# Nanobody variants against a copper-exporting ATPase

The target was a Cu(+) exporting ATPase, a pump that moves copper ions across membranes. The sequence used may represent a single domain.

Target sequence: MTKIIMKLDTLTCPSCMTKIEGALNKMDGVKGVKVLFNASKIKAEVEPEIKGEALKQTVENLGYTVKDLKTKVSES

Starting nanobody: ELQLVESGGGLVQAGGSLTVSCAASGFTFRYYSMGWSRQAPGKERELVAGINKFGTIDYADTVKGRFTISRDNAKNTLYLQMNSLKPEDTAMYYCAKGRFNPDPGGGYYNYWGQGTQVTVSG

The site centred on two target loops, one spanning M27 to V30 and the other carrying E47, E49 and I50, together with neighbouring helices. It placed acidic side chains (D28, E47, E49) beside nonpolar ones (M27, I50, A54). Numbering is sequential along each chain and follows no antibody scheme. All structures were modelled, so every effect on binding is a prediction, not a measurement. Each candidate was built from and compared with the baseline, the best design up to that point.

## 1. Y31->Q + G98->H

Binder Y31 in CDR1 shared a backbone hydrogen bond with target G29 and rested against K31, while G98 in CDR3 grazed target D28. The predicted verdict on this pair was detrimental. No reliable binding geometry emerged; lost aromatic packing or crowding near D28 could have been responsible.

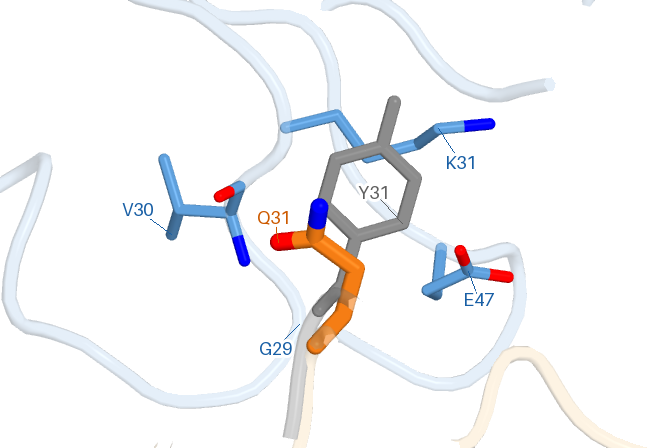
Y31->Q near target G29, V30, K31 and E47, with the old side chain gray, the new one orange and target residues blue. Dashes in these pictures mark polar contacts in a single prediction; a bond that most other predictions lack is treated as absent in the text.

## 2. T28->K + P102->W

Binder T28 hydrogen-bonded to target E47, and P102 lightly contacted target M27, A54 and T58. The variant was predicted to engage the target less strongly than the baseline. Its placement was uncertain, but both larger side chains may have been hard to accommodate.

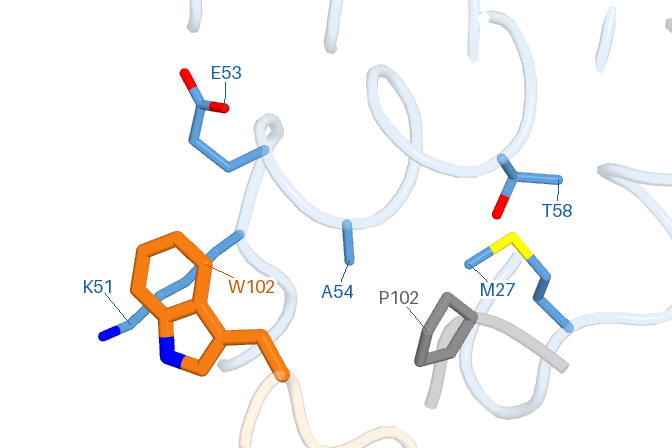
P102->W, overlaid on the baseline pose, near target M27, A54 and T58.

## 3. R99->F

Binder R99 in CDR3 made only marginal contact with target D28. Upon replacement, the complex was predicted to form more readily, and this candidate became the baseline. F99 made a backbone hydrogen bond to D28, and binder T28 gained one to target E47. Phenylalanine may have seated the loop better than arginine, despite the nearby acids.

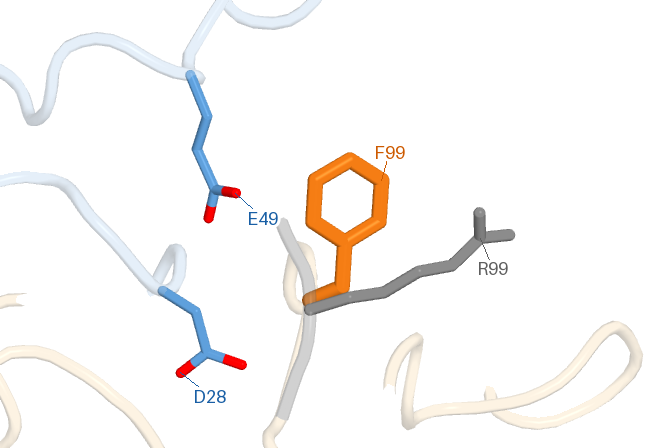
R99->F beside target D28 and E49.

## 4. Y32->R + S33->D

In CDR1, Y32 lay against target D28, G29, E47 and E49 and hydrogen-bonded to E49, while binder S33 bonded to D28 through backbone and side chain. The computed effect was strongly detrimental. No dependable pose resulted. Aspartate may have repelled D28, and arginine may have lost the ring's packing.

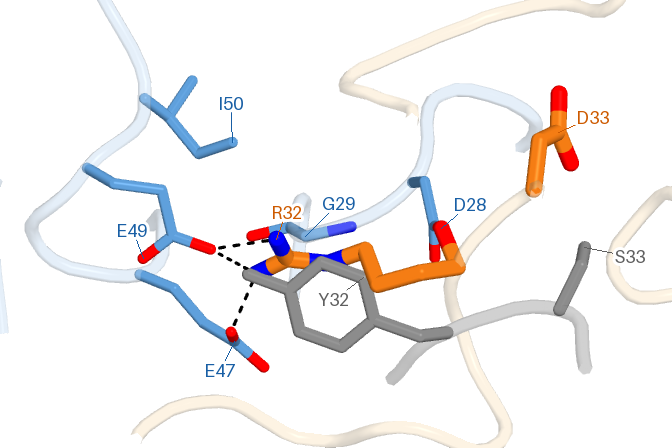
Y32->R + S33->D near target D28, G29, E47 and E49.

## 5. Y32->F

This replacement removed the hydroxyl from binder Y32, which hydrogen-bonded to target E49. The modelled variant bound less strongly than the baseline. F32 kept the same packing partners but lacked that bond, and binder T28 lost its backbone bond to target E47. The hydroxyl therefore appeared useful in this baseline.

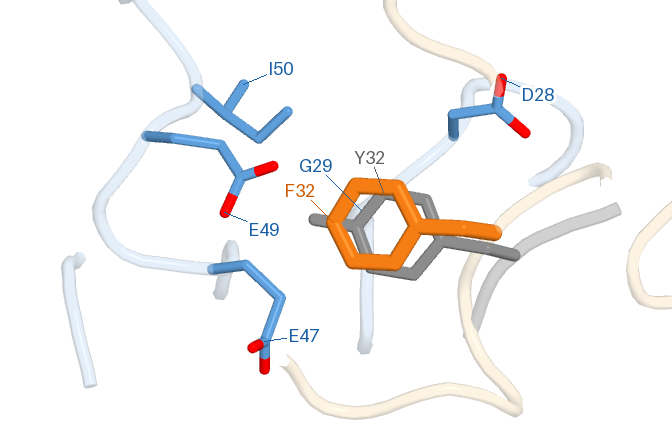
Y32->F among target D28, G29, E47, E49 and I50.

## 6. F27->L + S33->K

Binder F27 in CDR1 brushed target E47, and S33 hydrogen-bonded to target D28. With both replaced, the complex was expected to form less readily. The binder could not be placed with confidence. Although opposite in charge to D28, lysine may have been too long to substitute for serine.

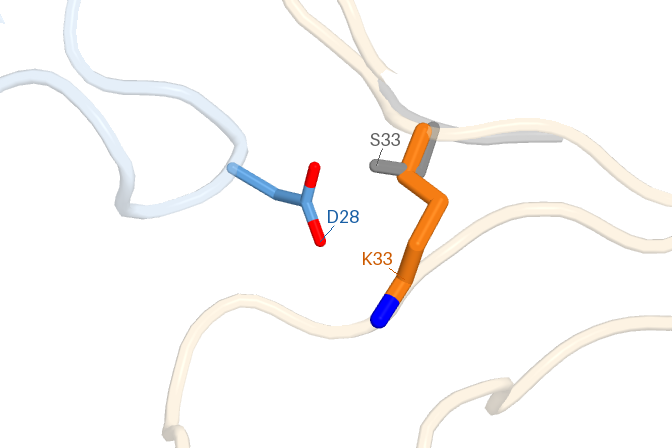
S33->K beside target D28.

## 7. K97->R

Binder K97 in CDR3 formed a salt bridge with target E49. The replacement was predicted to be detrimental. R97 kept the bridge, and binder N101 gained a backbone hydrogen bond to target D28, so the contacts did not explain the decline.

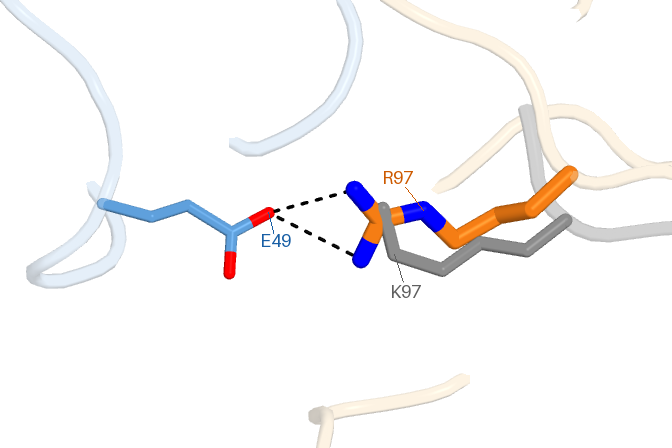
K97->R beside target E49.

## 8. T28->R + F100->H

Binder T28 hydrogen-bonded to target E47, while F100 in CDR3 covered target M27, I50 and A54. Predicted engagement was weaker than for the baseline. R28 lay against E47 without those bonds and approached the like charge of target K31. H100 lost I50, although it and binder N101 gained backbone hydrogen bonds to target D28. Repulsion, lost bonds or reduced nonpolar contact may have outweighed these gains.

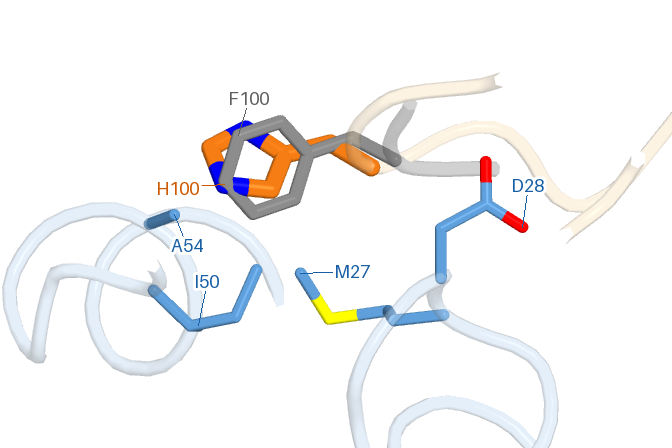
F100->H near target M27, D28, I50 and A54.

## 9. Y31->W + K53->L

Binder Y31 contacted target G29 and K31, and K53 in CDR2 hydrogen-bonded to the backbone of target N25, M27 and V30. Upon these replacements, the modelled complex formed far less readily. No trustworthy pose was obtained. Leucine's side chain cannot donate hydrogen bonds to backbone carbonyls, a plausible cause, though tryptophan's bulk may also have mattered.

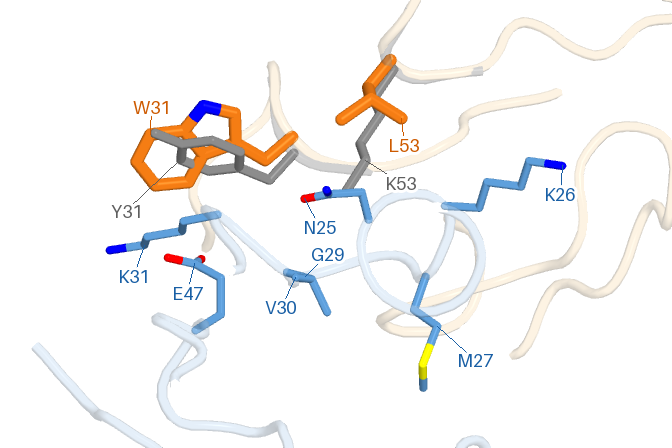
Y31->W + K53->L, overlaid on the baseline pose, near target N25, M27, G29, V30 and K31.

## 10. F27->Y + Y31->R

Binder F27 just reached target E47, while Y31 bonded to target G29 and leaned on K31. The computed verdict was detrimental. The new contacts could not be established, but arginine beside K31 would bring positive charges together, which may have contributed.

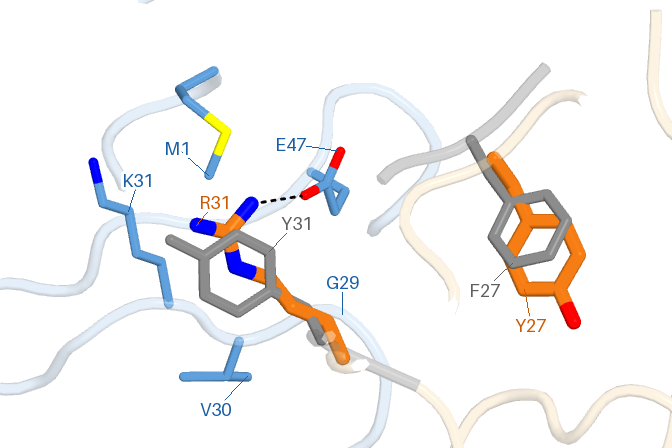
F27->Y + Y31->R near target G29, V30, K31 and E47.

## 11. Y31->Q + Y32->R

Together, these adjacent binder tyrosines contacted target D28, G29, K31, E47 and E49. The variant was predicted to engage the target far less strongly than the baseline. Its binding geometry remained unresolved. Flexible polar side chains probably replaced the broad aromatic surfaces poorly.

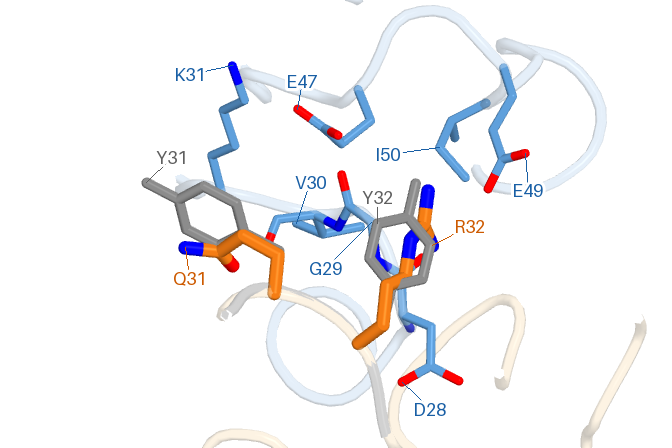
Y31->Q + Y32->R, overlaid on the baseline pose, near target D28, G29, K31, E47 and E49.

## 12. F100->Y + P104->G

Binder F100 rested on target M27, I50 and A54, whereas P104 had no persistent target contact. With this pair, the complex was predicted to form more readily, and both replacements entered the baseline. Y100 retained M27 and A54 but not I50, and G104 also lacked a consistent contact. The contacts did not account for the gain, and neither replacement was tested alone.

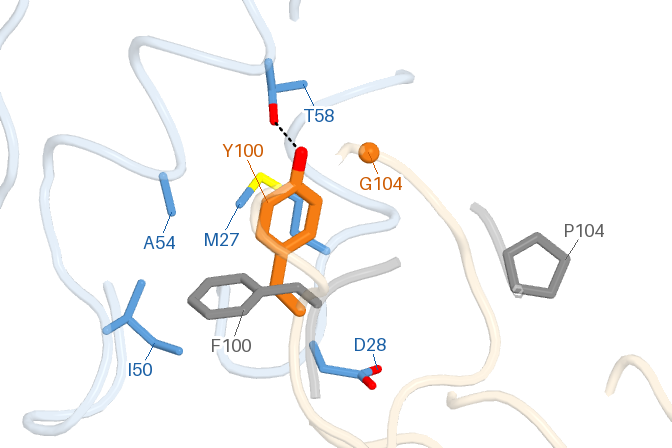
F100->Y + P104->G with target M27, I50, A54 and T58.

## 13. K97->R + F99->S

Binder K97 formed a salt bridge with target E49, while F99 lay against E49 and made a backbone bond to target D28. The predicted effect was strongly detrimental. The bridge and backbone bond survived, but neither S99 nor binder Y32 packed against E49. Arginine had already been unfavourable alone, and losing the ring probably added to the cost.

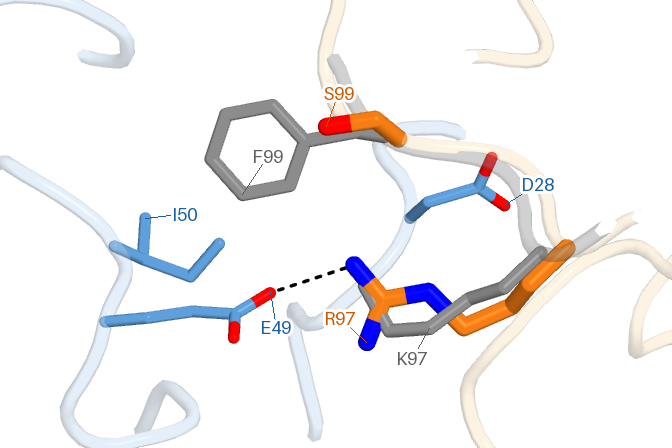
K97->R + F99->S near target D28, E49 and I50.

## 14. F27->D + K53->Q

Binder F27 skimmed target E47, while K53 bonded to the backbone of target N25, M27 and V30 and lay along K26. Modelled binding was far weaker than for the baseline, with no reliable pose. Shorter, neutral glutamine may have failed to reproduce lysine's bonds, and aspartate may have disturbed CDR1 or repelled E47.

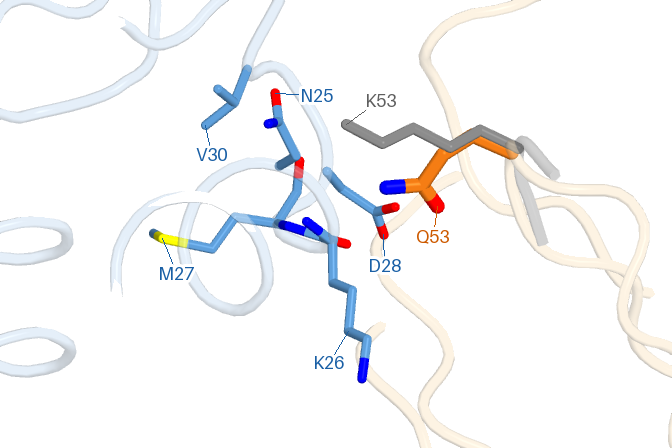
K53->Q, overlaid on the baseline pose, near target N25, K26, M27 and V30.

## 15. Y32->F + Y100->P

Binder Y32 spanned both target loops and hydrogen-bonded to E49, and Y100 contacted target M27 and A54. Upon both replacements, the complex was expected to form more readily, making this the new baseline. F32 lost the E49 bond but added target I50, and P100 lay against target M27, D28 and I50. Binder D103 and G104 gained backbone hydrogen bonds to target N61, on a helix. Since Y32->F alone had been unfavourable earlier, proline may have reshaped CDR3 enough to offset or remove that cost, although it was not tested separately.

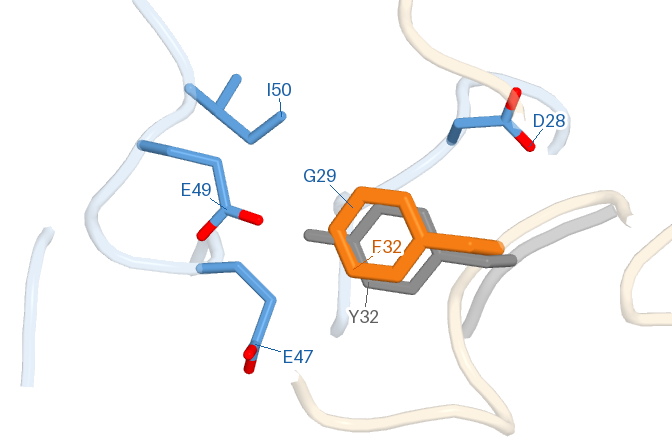
Y32->F with target D28, G29, E47, E49 and I50.

## 16. P100->H + G105->N

Binder P100 sat against target M27, D28 and I50, and G105 grazed target N61. The computed verdict was strongly detrimental. H100 contacted M27 and A54, while N105 found no regular partner. The bonds from binder D103 and G104 to N61 disappeared, as did F99 packing against target E49. This suggested that the CDR3 shape depended on proline's rigidity, glycine's backbone freedom, or both.

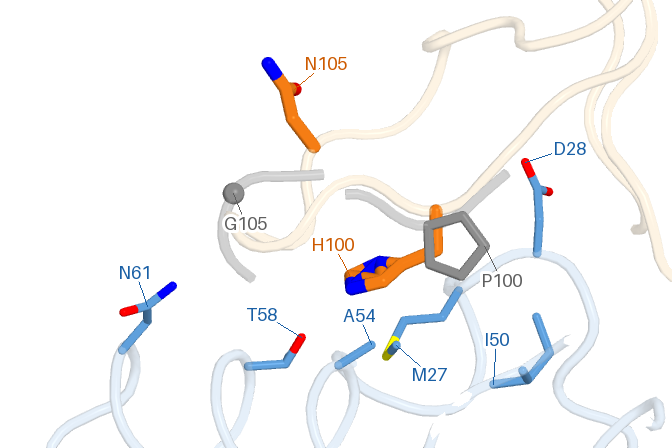
P100->H + G105->N near target M27, D28, I50, A54 and N61.

## 17. Y31->V + F32->K

Binder Y31 contacted target G29, K31 and E47, and F32 lay across target D28, G29, E47, E49 and I50. The variant was predicted to engage the target far less strongly than the baseline. It could not be positioned reliably. Added positive charge apparently did not compensate for removing both rings.

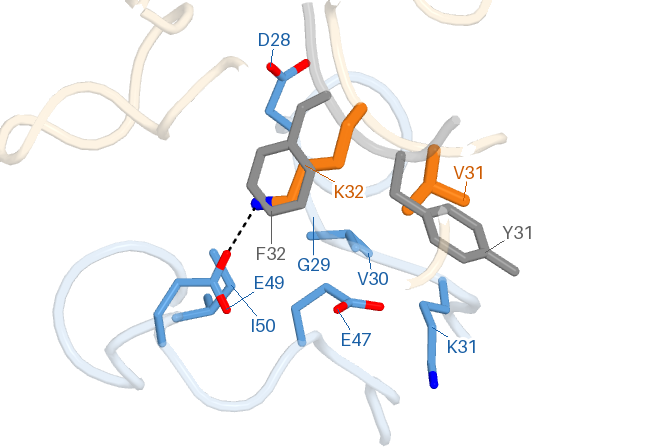
Y31->V + F32->K near target D28, G29, K31, E47, E49 and I50.

## Final design and predicted preferences

Candidate 15 was the best design, with predicted binding far better than that of the start. Relative to the start, it carried Y32->F + R99->F + F100->P + P104->G.

Final sequence: ELQLVESGGGLVQAGGSLTVSCAASGFTFRYFSMGWSRQAPGKERELVAGINKFGTIDYADTVKGRFTISRDNAKNTLYLQMNSLKPEDTAMYYCAKGFPNPDGGGGYYNYWGQGTQVTVSG

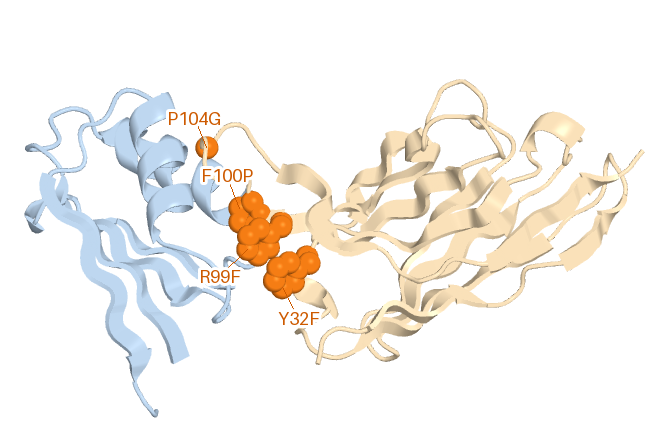
The whole final complex, with the target pale blue, the binder pale orange and side chains that differ from the start as orange spheres.

The predictions favoured aromatic residues at binder positions 31, 32 and 99, packed against the target loops and K31. Around them, the best design kept small hydroxyl side chains, T28 and S33, for target E47 and D28 respectively. It also kept K53 for the target backbone at N25, M27 and V30, and K97 for target E49. Binder F54 rested on target N25 and K26 but was never varied. In CDR3, the preferred combination placed P100 against target M27, D28 and I50, with glycines at 104 and 105 and backbone bonds reaching target N61.

The predictions disfavoured arginine at position 97, along with candidates that removed the rings at 31, 32 or 99, put a charge at 28 or 33, replaced K53 or placed histidine at 100. Most of these replacements came in pairs, so their individual costs remained uncertain. Although the site was acidic, the models favoured close packing and well-placed hydrogen bonds over additional positive charge.